# Fitting a two-helix minibinder to a Brix domain

A surface that mixes exposed nonpolar side chains with charges and bare backbone poses a chemical problem: a binder must cover the greasy parts without stranding polar groups away from water. The target here was such a surface, on a Brix domain-containing protein from Thermoprotei, and the binder was a 63-residue minibinder. All structures and outcomes described here were computed, and none was measured.

Target sequence: MRLIITTSRHTNPRVRSFVKELANSLGNSIKVNRGKMDVSDLHLYARSLNASRVIIVGRGAYGNPGRITFLDTTREEPRYYPLILRLSGVSLGRDRGLKTIPAKIPTPIVISDPDPETVEFGQELATAFNRPFFEEVDKGLVGEYEKVLIIEKVRTKRVKFVIKFVNRNFKLVGPRIFIRDVILKELPLTRHV

Starting binder sequence: MEEIKEIIEILIKILDEFQQTLQEVYLKLRKNGKLTKEEKKAYNKEMFIFHKMMKDLINLINE

The predicted pose of the binder on its target:
């Protein structure tokens, strides 16, 4: 269940800050500086750390995080997981004066209002992050974890879902992620993001 | 002891691989409309118990 969280090769301080907050919020995760590593290098590095995924955050409009892609590192050969998230943006905890404390326990994914589209997204996201998925928020469940990832469906032109991280008291303890598009497509290994 | 910690880490990895397979099978069945409300509820209950066990193992190696 260990994750590596990193950036695309073309990055900036705001994307790196989001990667740090995301790693701290997902639990059992390591932020890694991208440097010169290509996909093969990332895969080998993930294998050496027994990580199951590499999460790659790309730059979008105005230097904000704009894209999340997933590398499956559970096999000998690298493969992109067939999920691409296009973001409208993020809201960093640090912009609200929040220090995002690292979770050690893998953060489960739960749904605020279960409907078929949101459940499908939650299942795909849980598989891509390699995280537990629960279709309902339960007080006993939330009490067992340091943090919980909540998916909320939103009715705007530019945001389909909001992802947020809460603690046992349902207070925000990490970034918010504004999902514009969910694309179920496998990138070819020749695509170096 | 470090030896026990290494054994627990291997167990966590095996259980993680098993859990990934179960979630993939569940997702396929759910997309195809092949699960009843009771089966979905039973799956969520069993997976909660399973992840609670995984959580306890992770805490154990952090002691």

At the start, the binder's helix 1 ran past the target's Met1, Asn130, Gln123 and Glu124, while helix 2 lay against Pro132, Phe134, Leu141, Glu144 and Ile105. Each mutant was made from the best design so far, the incumbent, and compared with it.

## The two helices across the site

For D16E/K31P/F48W, the predicted outcome was essentially no change in affinity. The binder shifted, with Glu16 keeping the hydrogen bond to the target's Met1 backbone but not the one to Asn130. Pro31 gave up a salt bridge to the target's Glu124, and Trp48 covered Phe134 and Leu141 as phenylalanine had. New hydrogen bonds from the binder's Gln23 may have offset the losses. The starting design stayed.

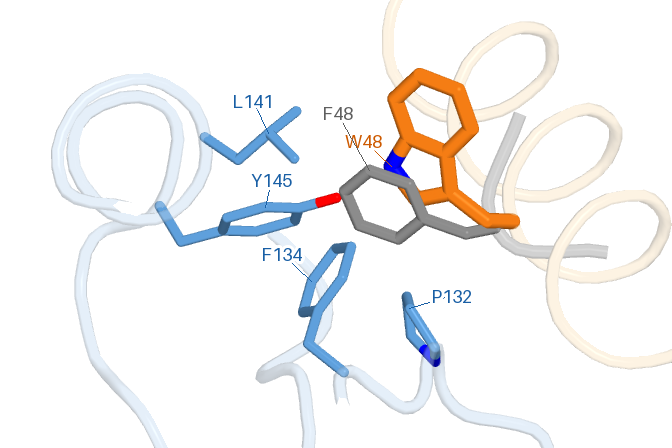
F48W near the target's Pro132, Phe134, Leu141 and Tyr145, with the old binder laid onto the new pose, the old side chain gray, the new one orange and target residues blue. Here and below, any dashes link polar atoms that lie close in one sampled model; the text goes by what most predictions agree on, which may be fewer bonds.

With D16P/Q19R/F48I, predicted binding went sharply downward. No reliable complex emerged, so the new contacts were unknown. Proline lacks the amide hydrogen that a helix needs, making Pro16 in the middle of helix 1 a plausible culprit, though it was not tested alone.

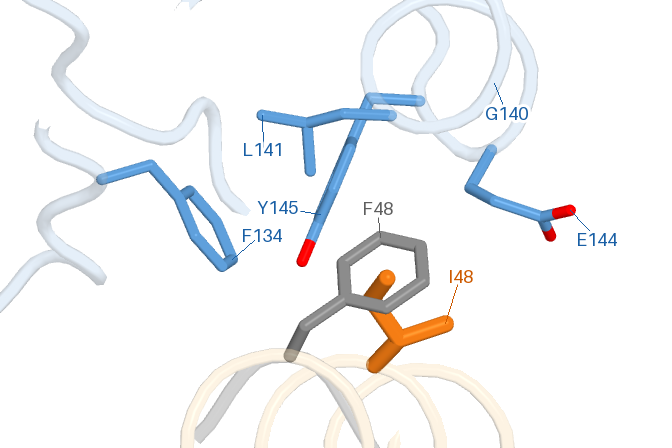
F48I with the target's Phe134, Gly140, Leu141, Glu144 and Tyr145.

H51N was evaluated for its effect on binding, and the computed call was neutral. The binder's His51 had rested on the target's Pro132 and Phe134. The smaller asparagine reached only Pro132, at no evident cost in this design.

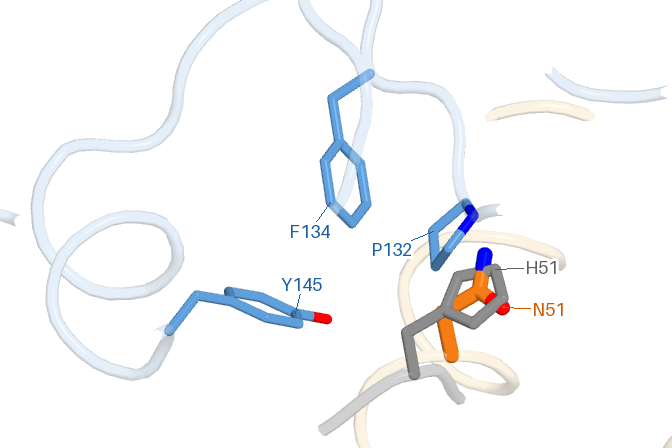
H51N with the target's Pro132, Phe134 and Tyr145.

## Around the target's Gln123 and Glu144

Modelled affinity following Y26V turned out about the same. Tyrosine and valine alike only grazed the target's Gln123, so the ring seemed to have little to do here. The binder's Gln23 picked up hydrogen bonds to Gln123 and the Arg131 backbone, without a net benefit.

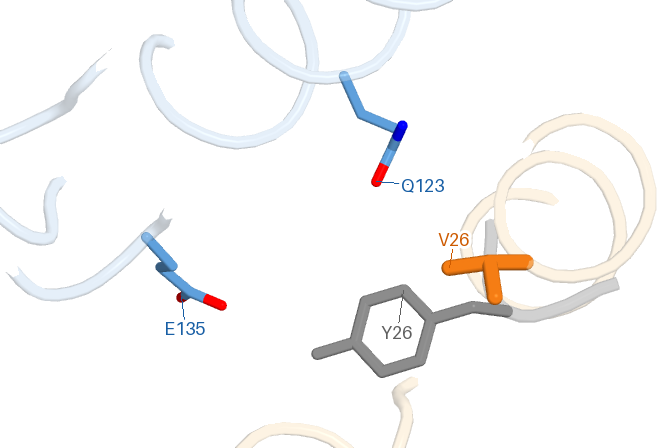
Y26V with the target's Gln123 and Glu135.

For Q23E/Y26F/K31M, the prediction was a loss of affinity. The model could not place this mutant with confidence. Adding an acid at position 23 while removing Lys31, the partner of the target's Glu124, may have suited this glutamate-rich surface poorly.

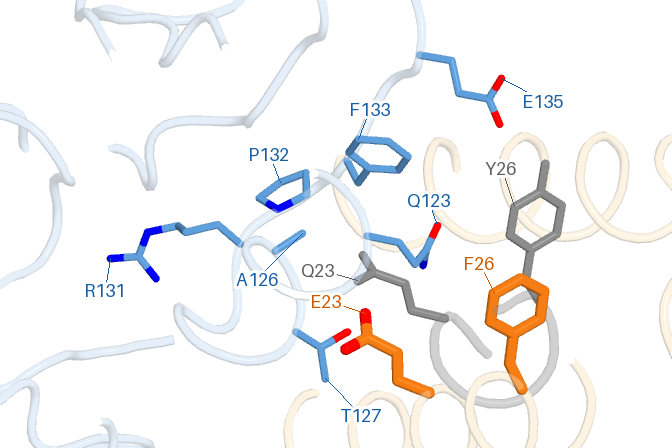
Q23E and Y26F with the target's Gln123, Ala126, Thr127, Arg131, Pro132, Phe133 and Glu135.

With D16V/F48E/N62D, the predicted direction of binding was downward. Again the placement was uncertain. Valine could not make the side-chain hydrogen bonds of the binder's Asp16, and Glu48 put a charge where a ring had covered the target's Phe134 and Leu141. Either could have hurt, and Asp62 could not be excluded.

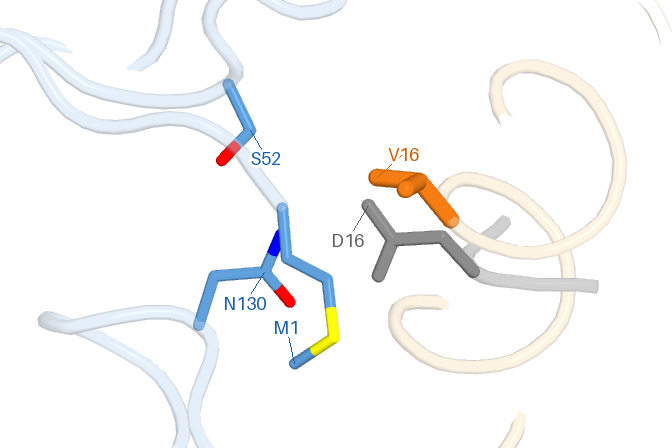
D16V with the target's Met1, Ser52 and Asn130.

R30Y/M47L/K55H was judged neutral for predicted binding. The binder lost its salt bridges to the target's Glu135 and Glu144. In exchange, Tyr30 met Val119, Leu47 reached Phe134, and His55 kept Ile105 while adding Tyr145. New packing apparently balanced the lost charge pairs.

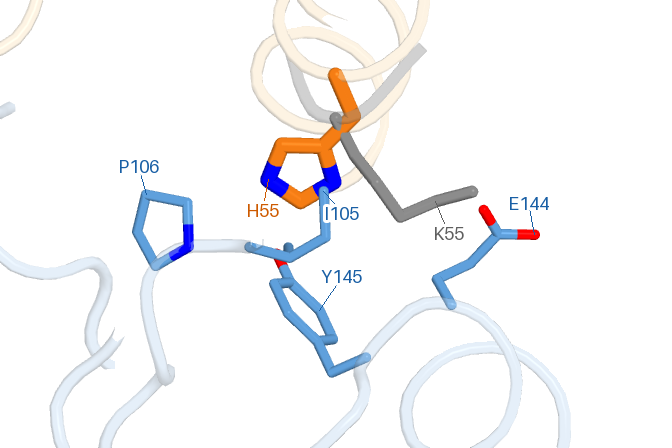
K55H with the target's Ile105, Pro106, Glu144 and Tyr145.

Computed affinity after L27I was little changed. Isoleucine lay against the target's Gln123 just as leucine had, so branching closer to the backbone seemed to matter little in this setting.

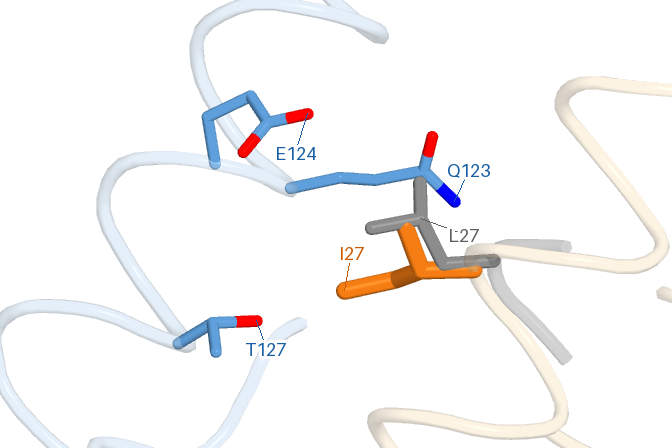
L27I with the target's Gln123, Glu124 and Thr127.

For L27Q, the expected outcome was no real change in affinity. Glutamine kept the contact with the target's Gln123 and added a hydrogen bond to Glu124. Such a bond often only replaces one to water, which might explain why the starting design remained the incumbent.

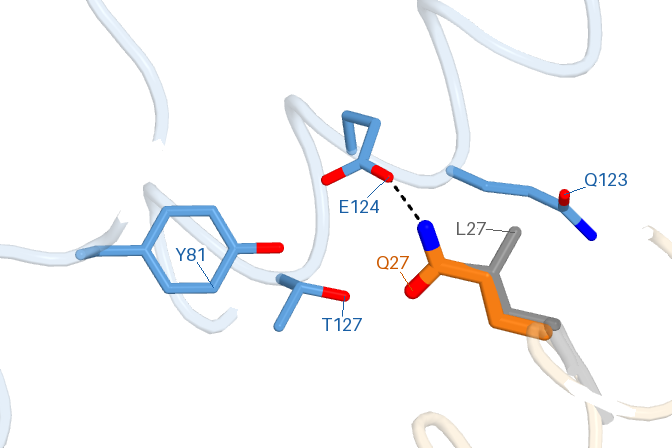
L27Q with the target's Tyr81, Gln123, Glu124 and Thr127.

## Near the target's Asn130 and Pro132

With Q20M, predicted binding moved upward. The binder's Gln20 had hydrogen-bonded to the target's Arg53 and leaned on Asn130. Methionine gave up that bond and settled against Thr74 and Asn130, while the binder's Gln19 and Gln23 formed hydrogen bonds to Asn130, Gln123 and the Arg131 backbone. Similar bonds had appeared in neutral mutants, so the flexible nonpolar side chain was the likelier source of the gain. This mutant became the incumbent.

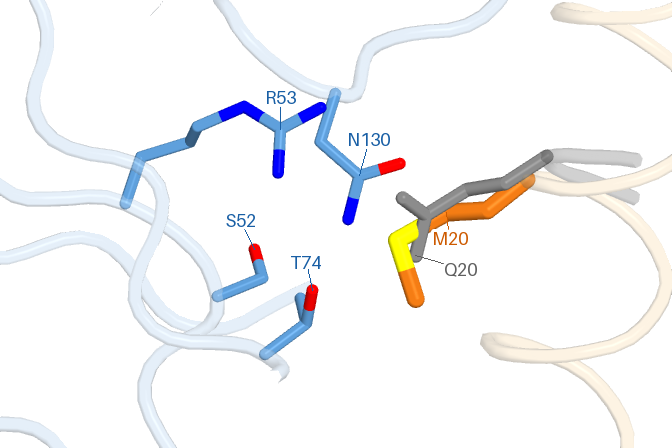
Q20M with the target's Ser52, Arg53, Thr74 and Asn130.

H51N was evaluated on this new background, and the computed call was unfavorable. Histidine now touched the target's Met1 and Pro132, whereas asparagine traded Met1 for Tyr145. Over on helix 1, hydrogen bonds to the target's Asn130 and Gln123 disappeared. Since the same mutation had been neutral earlier, its cost seemed to depend on how the whole binder sat.

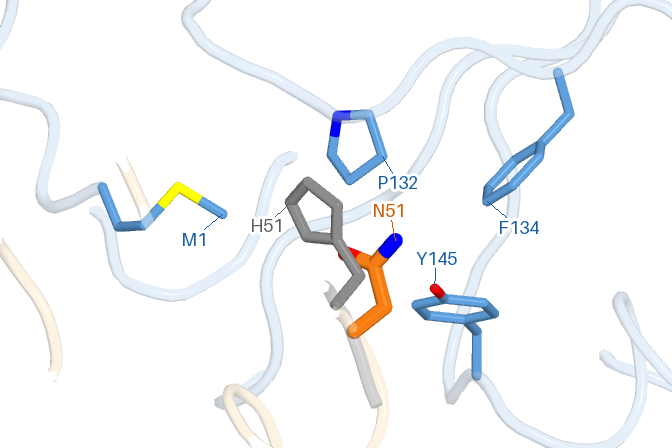
H51N with the target's Met1, Pro132, Phe134 and Tyr145.

Predicted affinity following I8L/M47I/M54N turned out far lower. No trustworthy binding arrangement was found. In the incumbent, Met47 covered the target's Pro132 and Phe134, Met54 touched Met1, and Ile8 had no lasting target contact. Replacing both methionines may have removed useful nonpolar surface, but an effect on the binder's own fold was also possible.

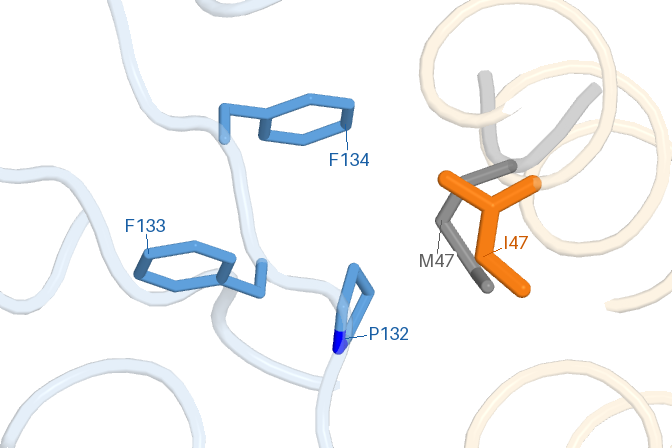
M47I with the target's Pro132, Phe133 and Phe134.

For L27I, now combined with Met20, the predicted outcome was a loss of affinity. In this incumbent, leucine spanned the target's Gln123, Glu124 and Thr127, while isoleucine reached only Gln123. The binder's Tyr43 also lost its hydrogen bond to the Phe133 backbone. Leucine evidently had more to lose here than in the starting design.

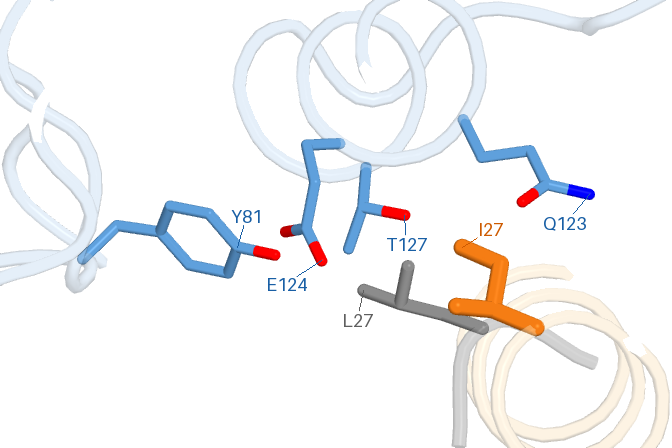
L27I with the target's Tyr81, Gln123, Glu124 and Thr127.

With L27I/M47I/H51N, modelled binding headed downward. Each new side chain covered less of the target: Ile27 kept only Gln123, Ile47 only Phe134, and Asn51 only Pro132. The result agreed with those for L27I and H51N alone on this incumbent and left the share of M47I unknown.

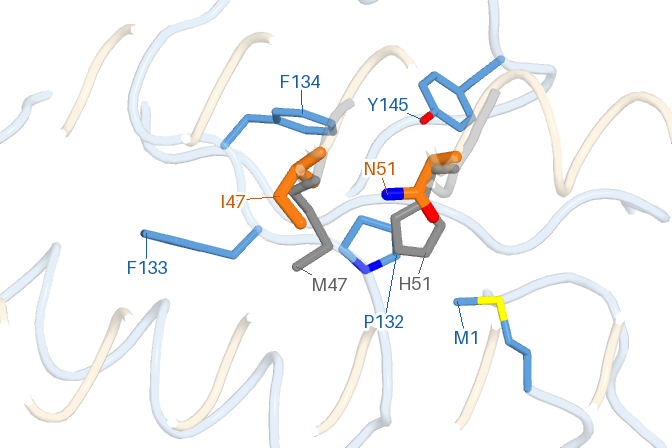
H51N and M47I with the target's Met1, Pro132, Phe133, Phe134 and Tyr145.

## From the target's Thr127 to Tyr145

D16E/L27I/F48I was assessed next, and the predicted effect on binding was strongly favorable. The binder moved to a different pose. Glu16 still touched the target's Met1 but lost the hydrogen bonds of aspartate, and Ile27 met only Gln123. Ile48 added Leu141 to the Phe134 and Glu144 contacts of phenylalanine, and the binder's Gln23 settled onto Pro132 and Phe133, bonding to the latter's backbone.

L27I alone had been unfavorable on the same incumbent, and the other mutations had appeared in neutral or poorer combinations. The gain therefore seemed to come from reseating the helices, with no single mutation earning the credit. All three were carried forward in the new incumbent.

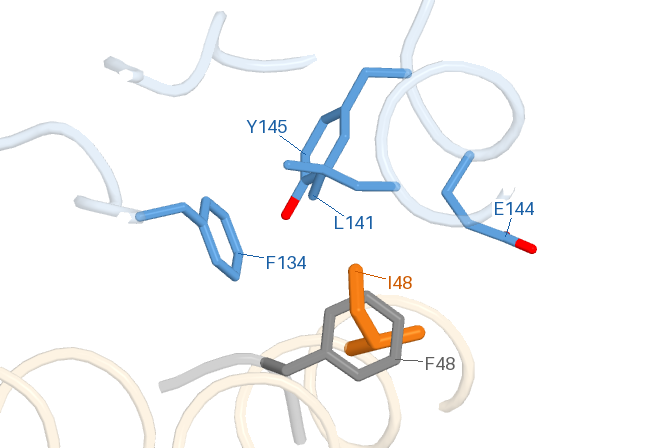
F48I with the target's Phe134, Leu141, Glu144 and Tyr145.

Computed affinity after K40R/N44D/M47Q came out lower. Arg40, like lysine, only brushed the target's Glu135, and Asp44 still lay on Phe134, but now brought a negative charge close to an acidic loop. Gln47 kept Phe134 and let go of Pro132, and the binder's Tyr26 and Tyr43 lost hold of Phe133. Greater polarity over this nonpolar patch was a plausible cause.

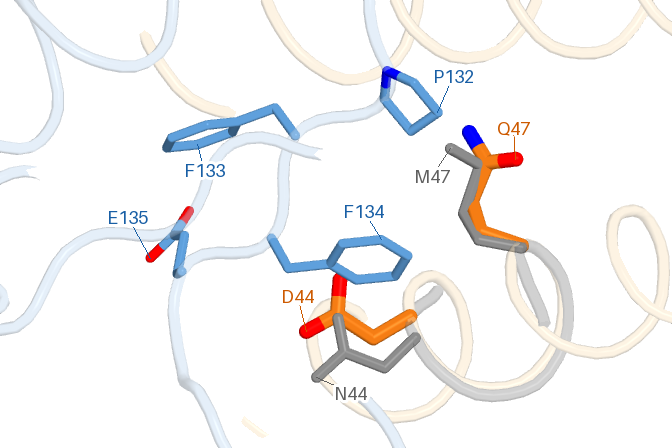
N44D and M47Q with the target's Pro132, Phe133, Phe134 and Glu135.

For E24Y, the predicted outcome was about the same affinity. Neither glutamate nor tyrosine made a persistent contact with the target, and the incumbent stayed.

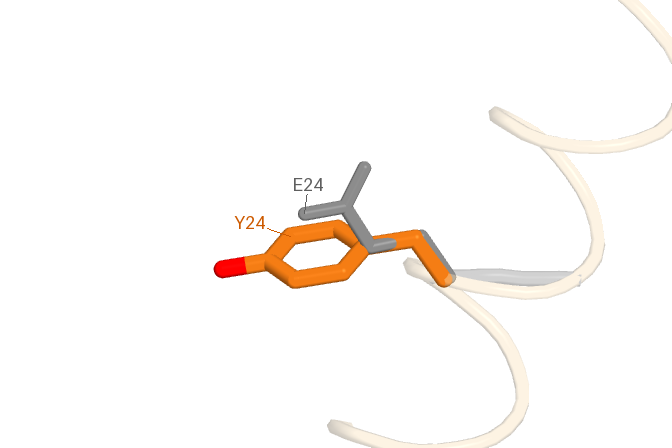
E24Y, with no target residue close enough to be drawn.

With Q23T/E24Y/M47Y, predicted binding went upward. Thr23 kept the contact with the target's Pro132 but gave up glutamine's hydrogen bonds to the Arg131 and Phe133 backbone. Tyr24 now lay on Thr127 and hydrogen-bonded to Asn130, while Tyr47 covered Pro132 and Phe134 in place of methionine. The binder's Met20 also reached Arg131, and Ile27 reached Phe133. Because E24Y alone had done nothing, its partners may have brought the ring within reach, perhaps as the shorter Thr23 let helix 1 approach. This mutant became the incumbent.

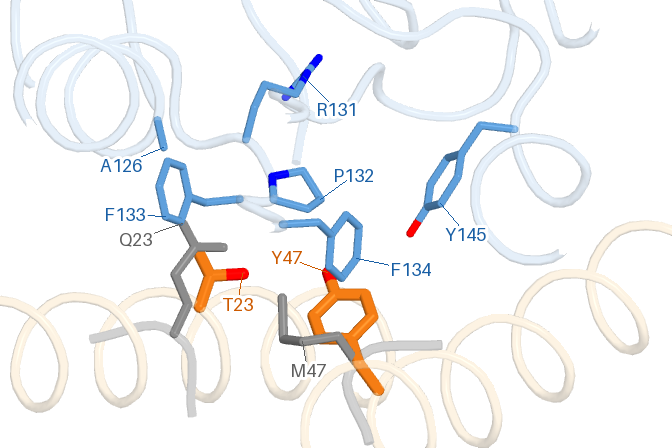
Q23T and M47Y with the target's Ala126, Arg131, Pro132, Phe133, Phe134 and Tyr145.

## The interface as a whole

That last mutant was the best design overall, carrying D16E/Q20M/Q23T/E24Y/L27I/M47Y/F48I. Its predicted binding was far better than that of the start, and its interface was modelled with confidence.

Final binder sequence: MEEIKEIIEILIKILEEFQMTLTYVYIKLRKNGKLTKEEKKAYNKEYIIFHKMMKDLINLINE

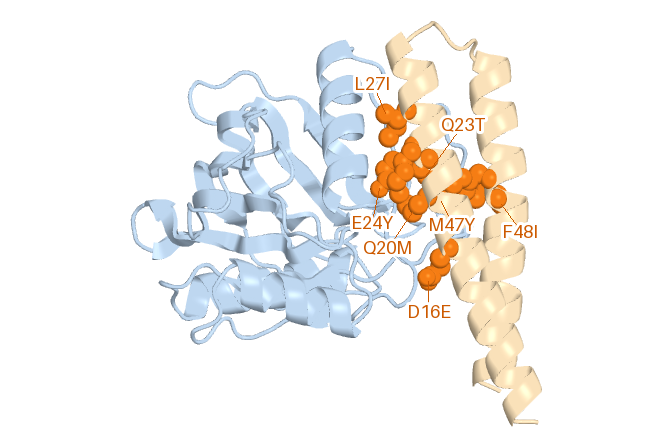
The final complex, with the target pale blue, the binder pale orange and side chains that differ from the start as orange spheres.

The predictions favored nonpolar and aromatic cover along the target's loop from Asn130 to Phe134. On the binder, this meant methionine at position 20, the only gain traced to a single mutation, and a short threonine at 23 against Pro132. It also meant Tyr26 and Ile27 on Phe133, and Tyr43 and Tyr47 on Phe134. Tyr24 combined packing on the target's Thr127 with a hydrogen bond to Asn130, while Ile48 lay against Leu141, Glu144 and Tyr145. The choices at 23, 24, 27, 47 and 48 were supported only in combination.

Around this center, the favored design answered the target's acids with bases: Lys31 for Glu124, Arg30 and Lys40 for Glu135, and Lys52 and Lys55 for Glu144. Some of these pairs had been dispensable in early mutants. The binder's Asn44 and His51 supplied hydrogen bonds to the target's backbone.

The predictions argued, mostly from grouped mutations, against proline at binder position 16, acids at 23, 44 or 48, and polar amides in place of the methionines at 47 and 54. Asparagine at 51 was never favored. Above all, they favored side chains suited to the pose, since the same mutation could be neutral in one design, costly in another and part of a large gain in a third.